# Nanobody design against a Clavulina thioredoxin domain-containing protein

Target, a thioredoxin domain-containing protein from Clavulina sp. PMI_390: MSVQVEPIEDFNQYKELVDSGDTIVLAFCIPVTPEASRLLSILTREADRANSHGAEVKLFEVDPFRLKEIADDCNVKRTPAVVAFKDCKESGRVTGFNPQEIEEMMRKLY

Starting nanobody, numbered sequentially rather than by an antibody scheme: QVQLVESGGGLVQAGGSLRLSCAASGFTYDNYVVYWYRQAPGKEREWVAAINPATGETRYADSVKGRFTISRDNAKNTVYLQMNSLKPEDTAVYYCNVLVMLRGGLVLRYWGQGTQVTVSA

All structures and outcomes here come from computational predictions of the binding interface, not from measurements.

## Round 1: arginine in place of Met101

The nanobody's Met101, in CDR3, lay against the target's Ile30 and Thr33. Arginine there brought a predicted loss, and the variant could not be placed reliably on the target. A charged group probably suited this largely nonpolar patch poorly.

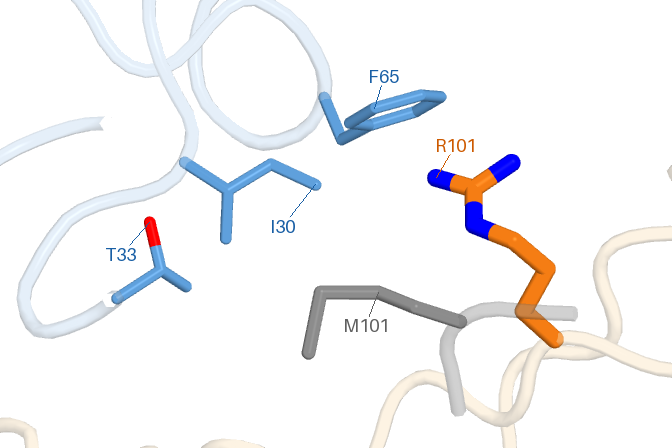
Arginine (orange) in place of Met101 (gray), overlaid on the earlier pose, with target Ile30, Thr33 and Phe65 (blue). Here and below, any dashes link polar atoms that lie close in one sampled model; only those that persist from model to model count as bonds in the text.

## Round 2: tyrosine in place of Leu99

Leu99, also in CDR3, nestled against the target's Ile30 and Phe65. The change produced a large predicted loss. No dependable binding arrangement emerged, perhaps because a rigid ring could not fit where the branched leucine had.

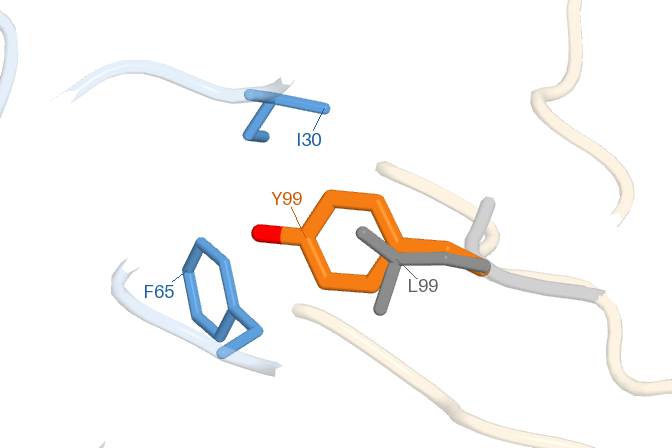
Tyrosine in place of Leu99, overlaid on the earlier pose, with target Ile30 and Phe65.

## Round 3: serine in place of Val33, tyrosine in place of Met101

Val33 in CDR1 touched the target's Val32, while Met101 met its Ile30 and Thr33. Together the changes gave a predicted loss and an uncertain placement. Serine offered less nonpolar surface and tyrosine added bulk, so either could have been responsible.

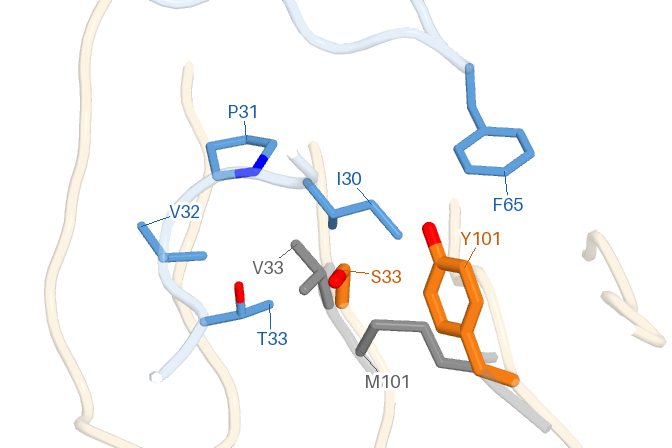
Serine at 33 and tyrosine at 101, overlaid on the earlier pose, with target Ile30 to Thr33 and Phe65.

## Round 4: aspartate in place of Leu99

This round put a short, acidic side chain where leucine had contacted the target's Ile30 and Phe65. A large predicted loss followed, with no trustworthy model of the complex. Burying a carboxylate against hydrocarbon strips away its water without compensation, a likely cost here.

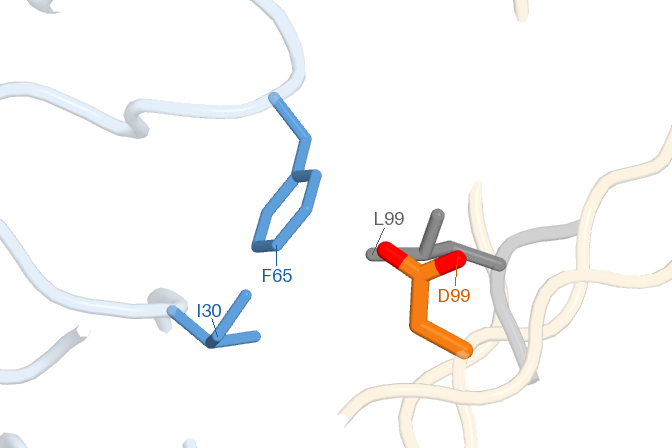
Aspartate in place of Leu99, with target Ile30 and Phe65.

## Round 5: tryptophan in place of Asn52, methionine in place of Thr58

In CDR2, Asn52 rested on the target's Val32 and hydrogen-bonded to its backbone; Thr58 only grazed that valine. The pair caused a large predicted loss, leaving the binding mode unresolved. Tryptophan may have disrupted the hydrogen bond, though this round could not separate the two changes.

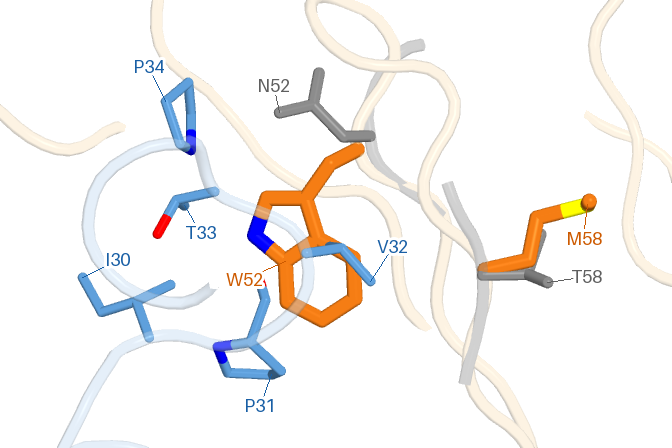
Tryptophan at 52 and methionine at 58, overlaid on the earlier pose, with target Ile30 to Pro34.

## Round 6: isoleucine in place of Ala50, aspartate in place of Asn52

Ala50 in CDR2 brushed the target's Val32, the residue whose backbone Asn52 bonded to. The predicted loss was large, and the complex could not be modelled with confidence. Aspartate lacks asparagine's hydrogen-bond donor and isoleucine needs more room than alanine; either might have mattered.

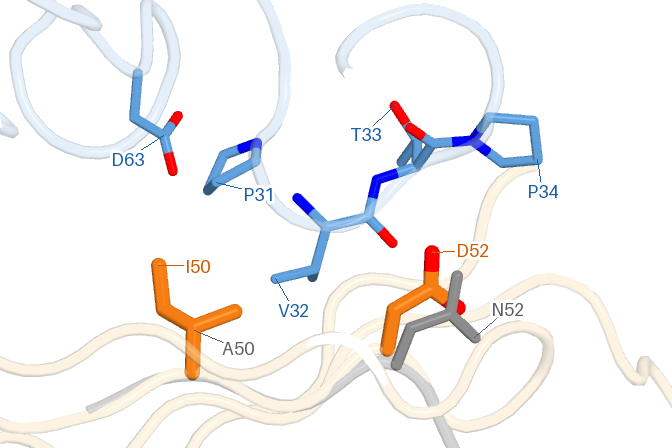
Isoleucine at 50 and aspartate at 52, overlaid on the earlier pose, with target Pro31 to Pro34 and Asp63.

## Round 7: tryptophan in place of Asn52

Here the nanobody's Asn52, the backbone partner of target Val32, was replaced alone. This too gave a large predicted loss and no reliable placement. Tryptophan was therefore damaging without the methionine of round 5, suggesting that the site favored a small, neutral amide.

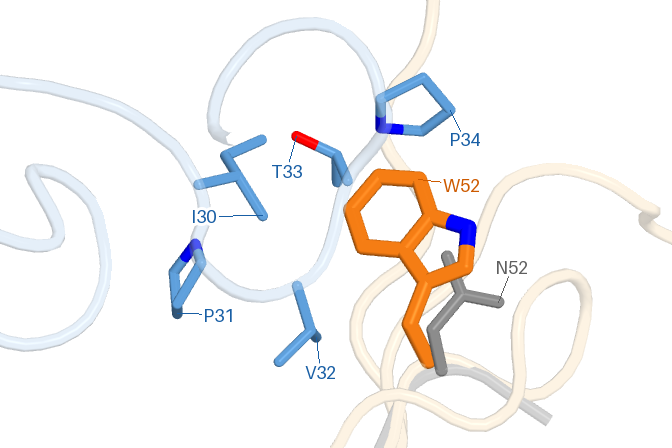
Tryptophan in place of Asn52, overlaid on the earlier pose, with target Ile30 to Pro34.

## Round 8: proline in place of Ile51

Ile51 in CDR2 made only glancing contact with the target's Val32. Proline led to a predicted loss and a doubtful binding arrangement. So faint a contact explains little, but proline restricts the backbone and may have distorted the strand leading to the nanobody's Asn52.

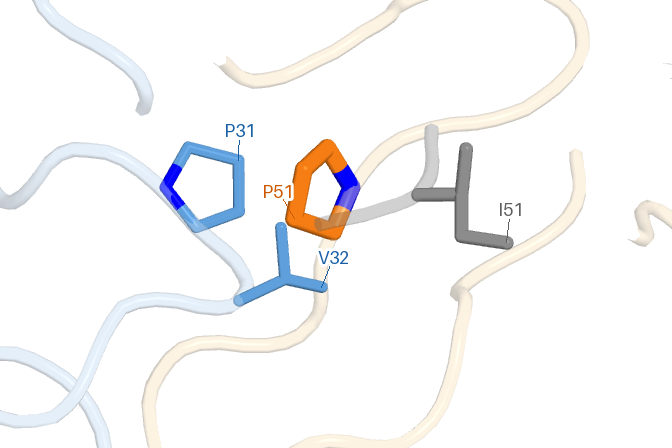
Proline in place of Ile51, overlaid on the earlier pose, with target Pro31 and Val32.

## Round 9: glutamate in place of Val107

Val107 in CDR3 sat against the target's Phe65. With glutamate, the result was a predicted loss, and the nanobody's position was again uncertain. A carboxylate was probably a poor substitute for valine's methyl groups beside the aromatic ring.

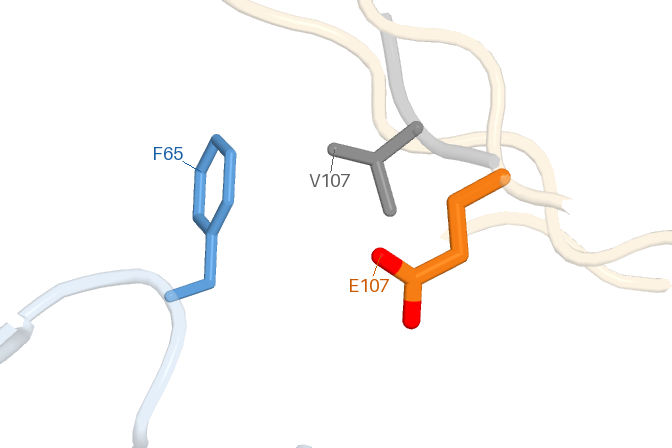
Glutamate in place of Val107, with target Phe65.

## Round 10: tryptophan in place of Leu99

The largest side chain replaced the leucine that contacted the target's Ile30 and Phe65. It incurred a large predicted loss and yielded no credible placement. Since tryptophan is itself hydrophobic, size and shape apparently mattered too. The starting nanobody remained the working design.

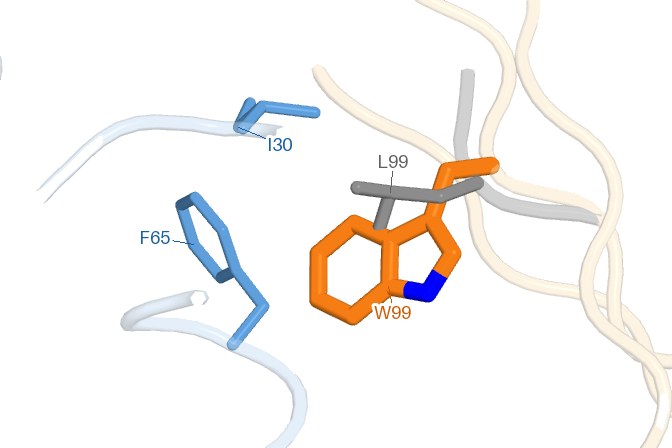
Tryptophan in place of Leu99, overlaid on the earlier pose, with target Ile30 and Phe65.

## Round 11: alanine in place of Glu57, leucine in place of Met101

Glu57 in CDR2 leaned on the target's Val32 and hydrogen-bonded to its Ser37, while Met101 covered target Ile30 and Thr33. The combination delivered a large predicted gain and became the working design.

Ala57 kept the Val32 contact without the hydrogen bond, and Leu101 only skimmed Ile30 and Thr33. The nanobody's Ala50, Arg59 and Arg109 gained packing against target Val32, Pro31 and Phe65, respectively. Its Tyr37 lost packing with target Arg66, its Leu99 with Ile30, and its Asp62 lost a backbone hydrogen bond to Glu9. Removing a charge beside Val32 may have helped, but neither change was tested alone.

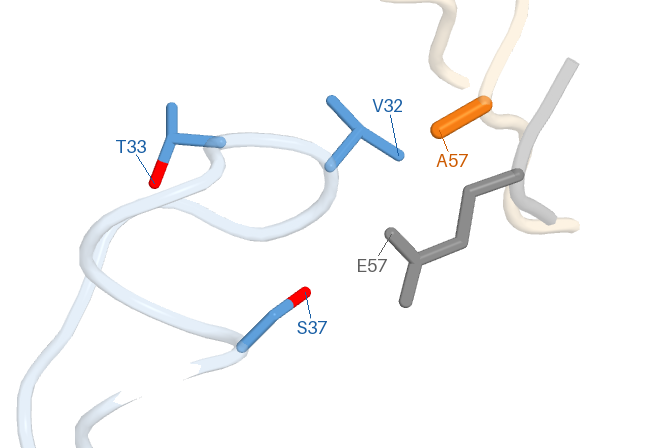
Alanine in place of Glu57, with target Val32, Thr33 and Ser37.

## Round 12: leucine in place of Val100, aspartate in place of Gly104

Neither CDR3 residue had a persistent contact with the target. The changes nevertheless gave a predicted gain and were carried forward. Leu100 still made no lasting contact, Asp104 just reached the target's Arg78, and the nanobody's Arg59 lost its packing against target Pro31 and Val32. The contacts did not explain the gain, although charge attraction or altered loop shape could have contributed.

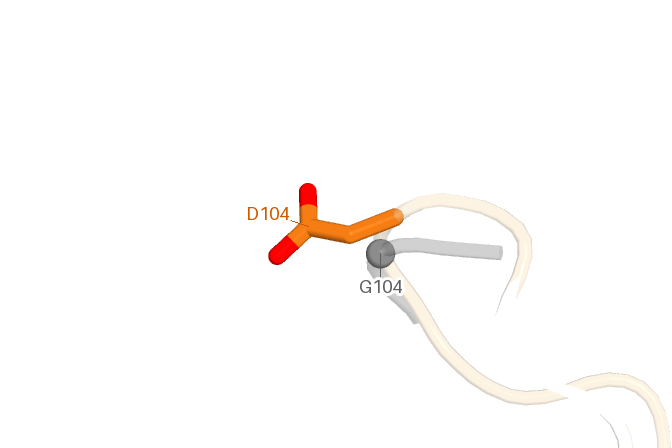
Aspartate in place of Gly104, with no target residue near enough to draw.

## Round 13: glutamate in place of Arg109

Arg109 in CDR3 lay on the target's Phe65 and hydrogen-bonded to its backbone. Reversing the charge produced a predicted gain, and glutamate joined the working design.

Glu109 gave up the hydrogen bond but kept the packing and formed a salt bridge with target Lys68. The nanobody's Arg59 and Leu99 also regained their contacts with target Pro31 and Ile30, respectively. Offering the lysine an opposite charge was the likely benefit.

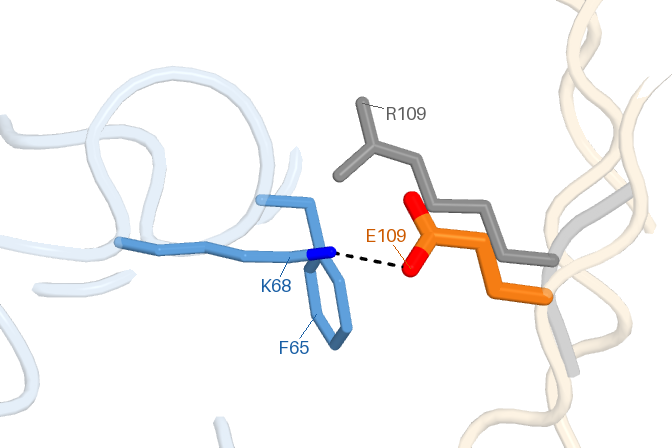
Glutamate in place of Arg109, with target Phe65 and Lys68.

## Round 14: serine in place of Tyr29, tyrosine in place of Leu106

Tyr29 in CDR1 and Leu106 in CDR3 both lacked a consistent target contact. Predicted binding was essentially unchanged, so the working design stayed as it was. Ser29 remained unengaged, Tyr106 settled against the target's Arg78, and the nanobody's Gly105 formed a backbone-to-backbone hydrogen bond with target Thr79. Extra contacts did not guarantee a gain.

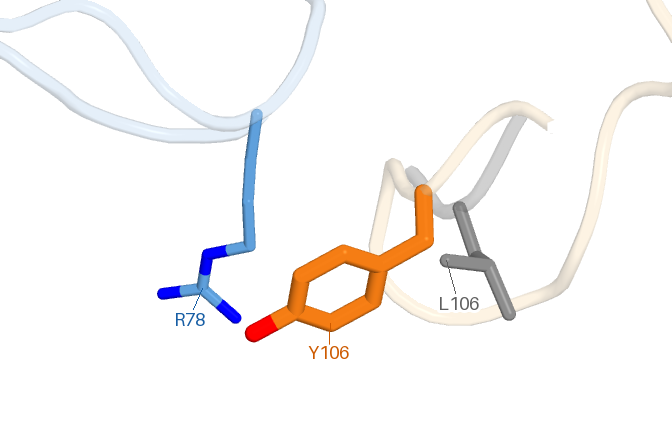
Tyrosine in place of Leu106, with target Arg78.

## Round 15: glutamine in place of Arg59, proline in place of Gly105

Arg59 in CDR2 touched the target's Pro31 and formed a salt bridge with its Glu61; Gly105 in CDR3 lightly met target Arg78 and Thr79. These changes brought a large predicted loss and were dropped.

The nanobody shifted on the target. Gln59 kept the Pro31 contact but offered Glu61 a neutral hydrogen bond, and Pro105 made no sustained contact. The nanobody's Tyr35 and Leu99 lost packing with target Asp63 and Ile30, respectively, and its Asp104 lost a backbone hydrogen bond to Arg78. The missing charge, a stiffened loop or both could have been the cause.

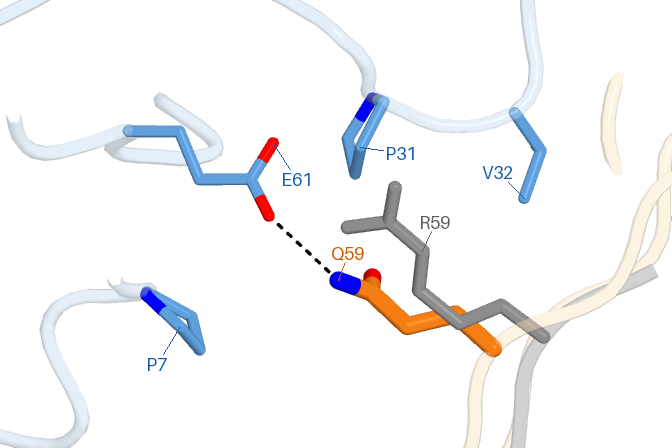
Glutamine in place of Arg59, with target Pro7, Pro31, Val32 and Glu61.

## Round 16: tyrosine in place of Leu99

Tyrosine was tried again, now in the updated working design, where Leu99 contacted the target's Ile30 and Phe65. Once more there was a large predicted loss, and leucine was kept.

Tyr99 held on to Phe65 and hydrogen-bonded to target Lys68, but no longer packed against Ile30. The nanobody's Tyr35 and Leu101 gained contact with Phe65, and its Arg59 with target Val32. These additions apparently could not replace leucine's fit against both Ile30 and Phe65.

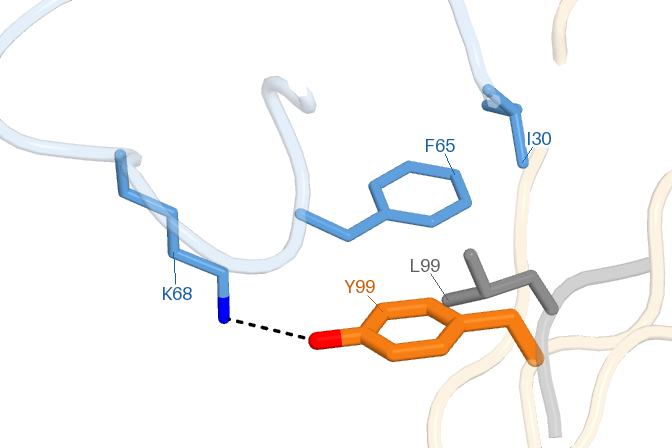
Tyrosine in place of Leu99, with target Ile30, Phe65 and Lys68.

## The final design

The best design overall came from round 13 and carried Ala57, Leu100, Leu101, Asp104 and Glu109. It showed a large predicted gain over the start, with a confidently modelled interface.

Final nanobody: QVQLVESGGGLVQAGGSLRLSCAASGFTYDNYVVYWYRQAPGKEREWVAAINPATGATRYADSVKGRFTISRDNAKNTVYLQMNSLKPEDTAVYYCNVLLLLRDGLVLEYWGQGTQVTVSA

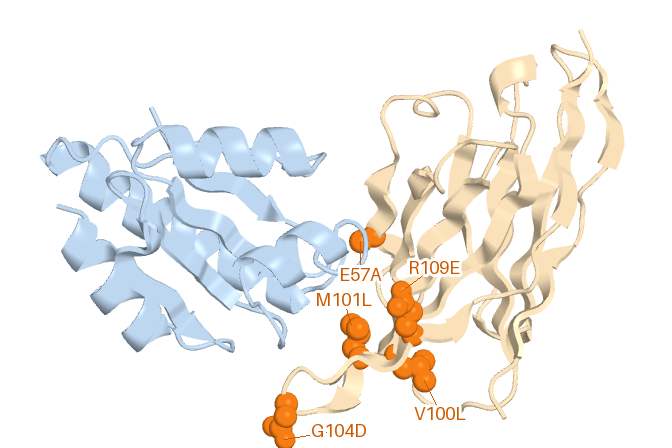
The final complex, with the target pale blue, the nanobody pale orange and the changed side chains as orange spheres.

## What this target wants from a binder

The predictions favored compact nonpolar side chains around the target's Ile30, Val32 and Phe65. The nanobody's Leu99 touched Ile30 and Phe65, Val107 met Phe65, Val33 met Ile30 and Val32, and Ala57 met Val32. Ala57 and Leu101 were favored as a pair.

Polar groups were favored where they had matching partners: the nanobody's Asn52 with the backbone of target Val32, Arg59 with Glu61, and Glu109 with Lys68. Its Asp104 made a backbone hydrogen bond to target Arg78. Its Tyr35 bonded to target Asp63 and, like framework Trp47, packed against Arg66, though neither Tyr35 nor Trp47 was varied.

On the nanobody, the predictions argued against tyrosine, tryptophan or aspartate at 99, tryptophan at 52, proline at 51, arginine at 101 and glutamate at 107. Overall, they favored a close, uncharged fit on the hydrophobic patch, with complementary charges around it.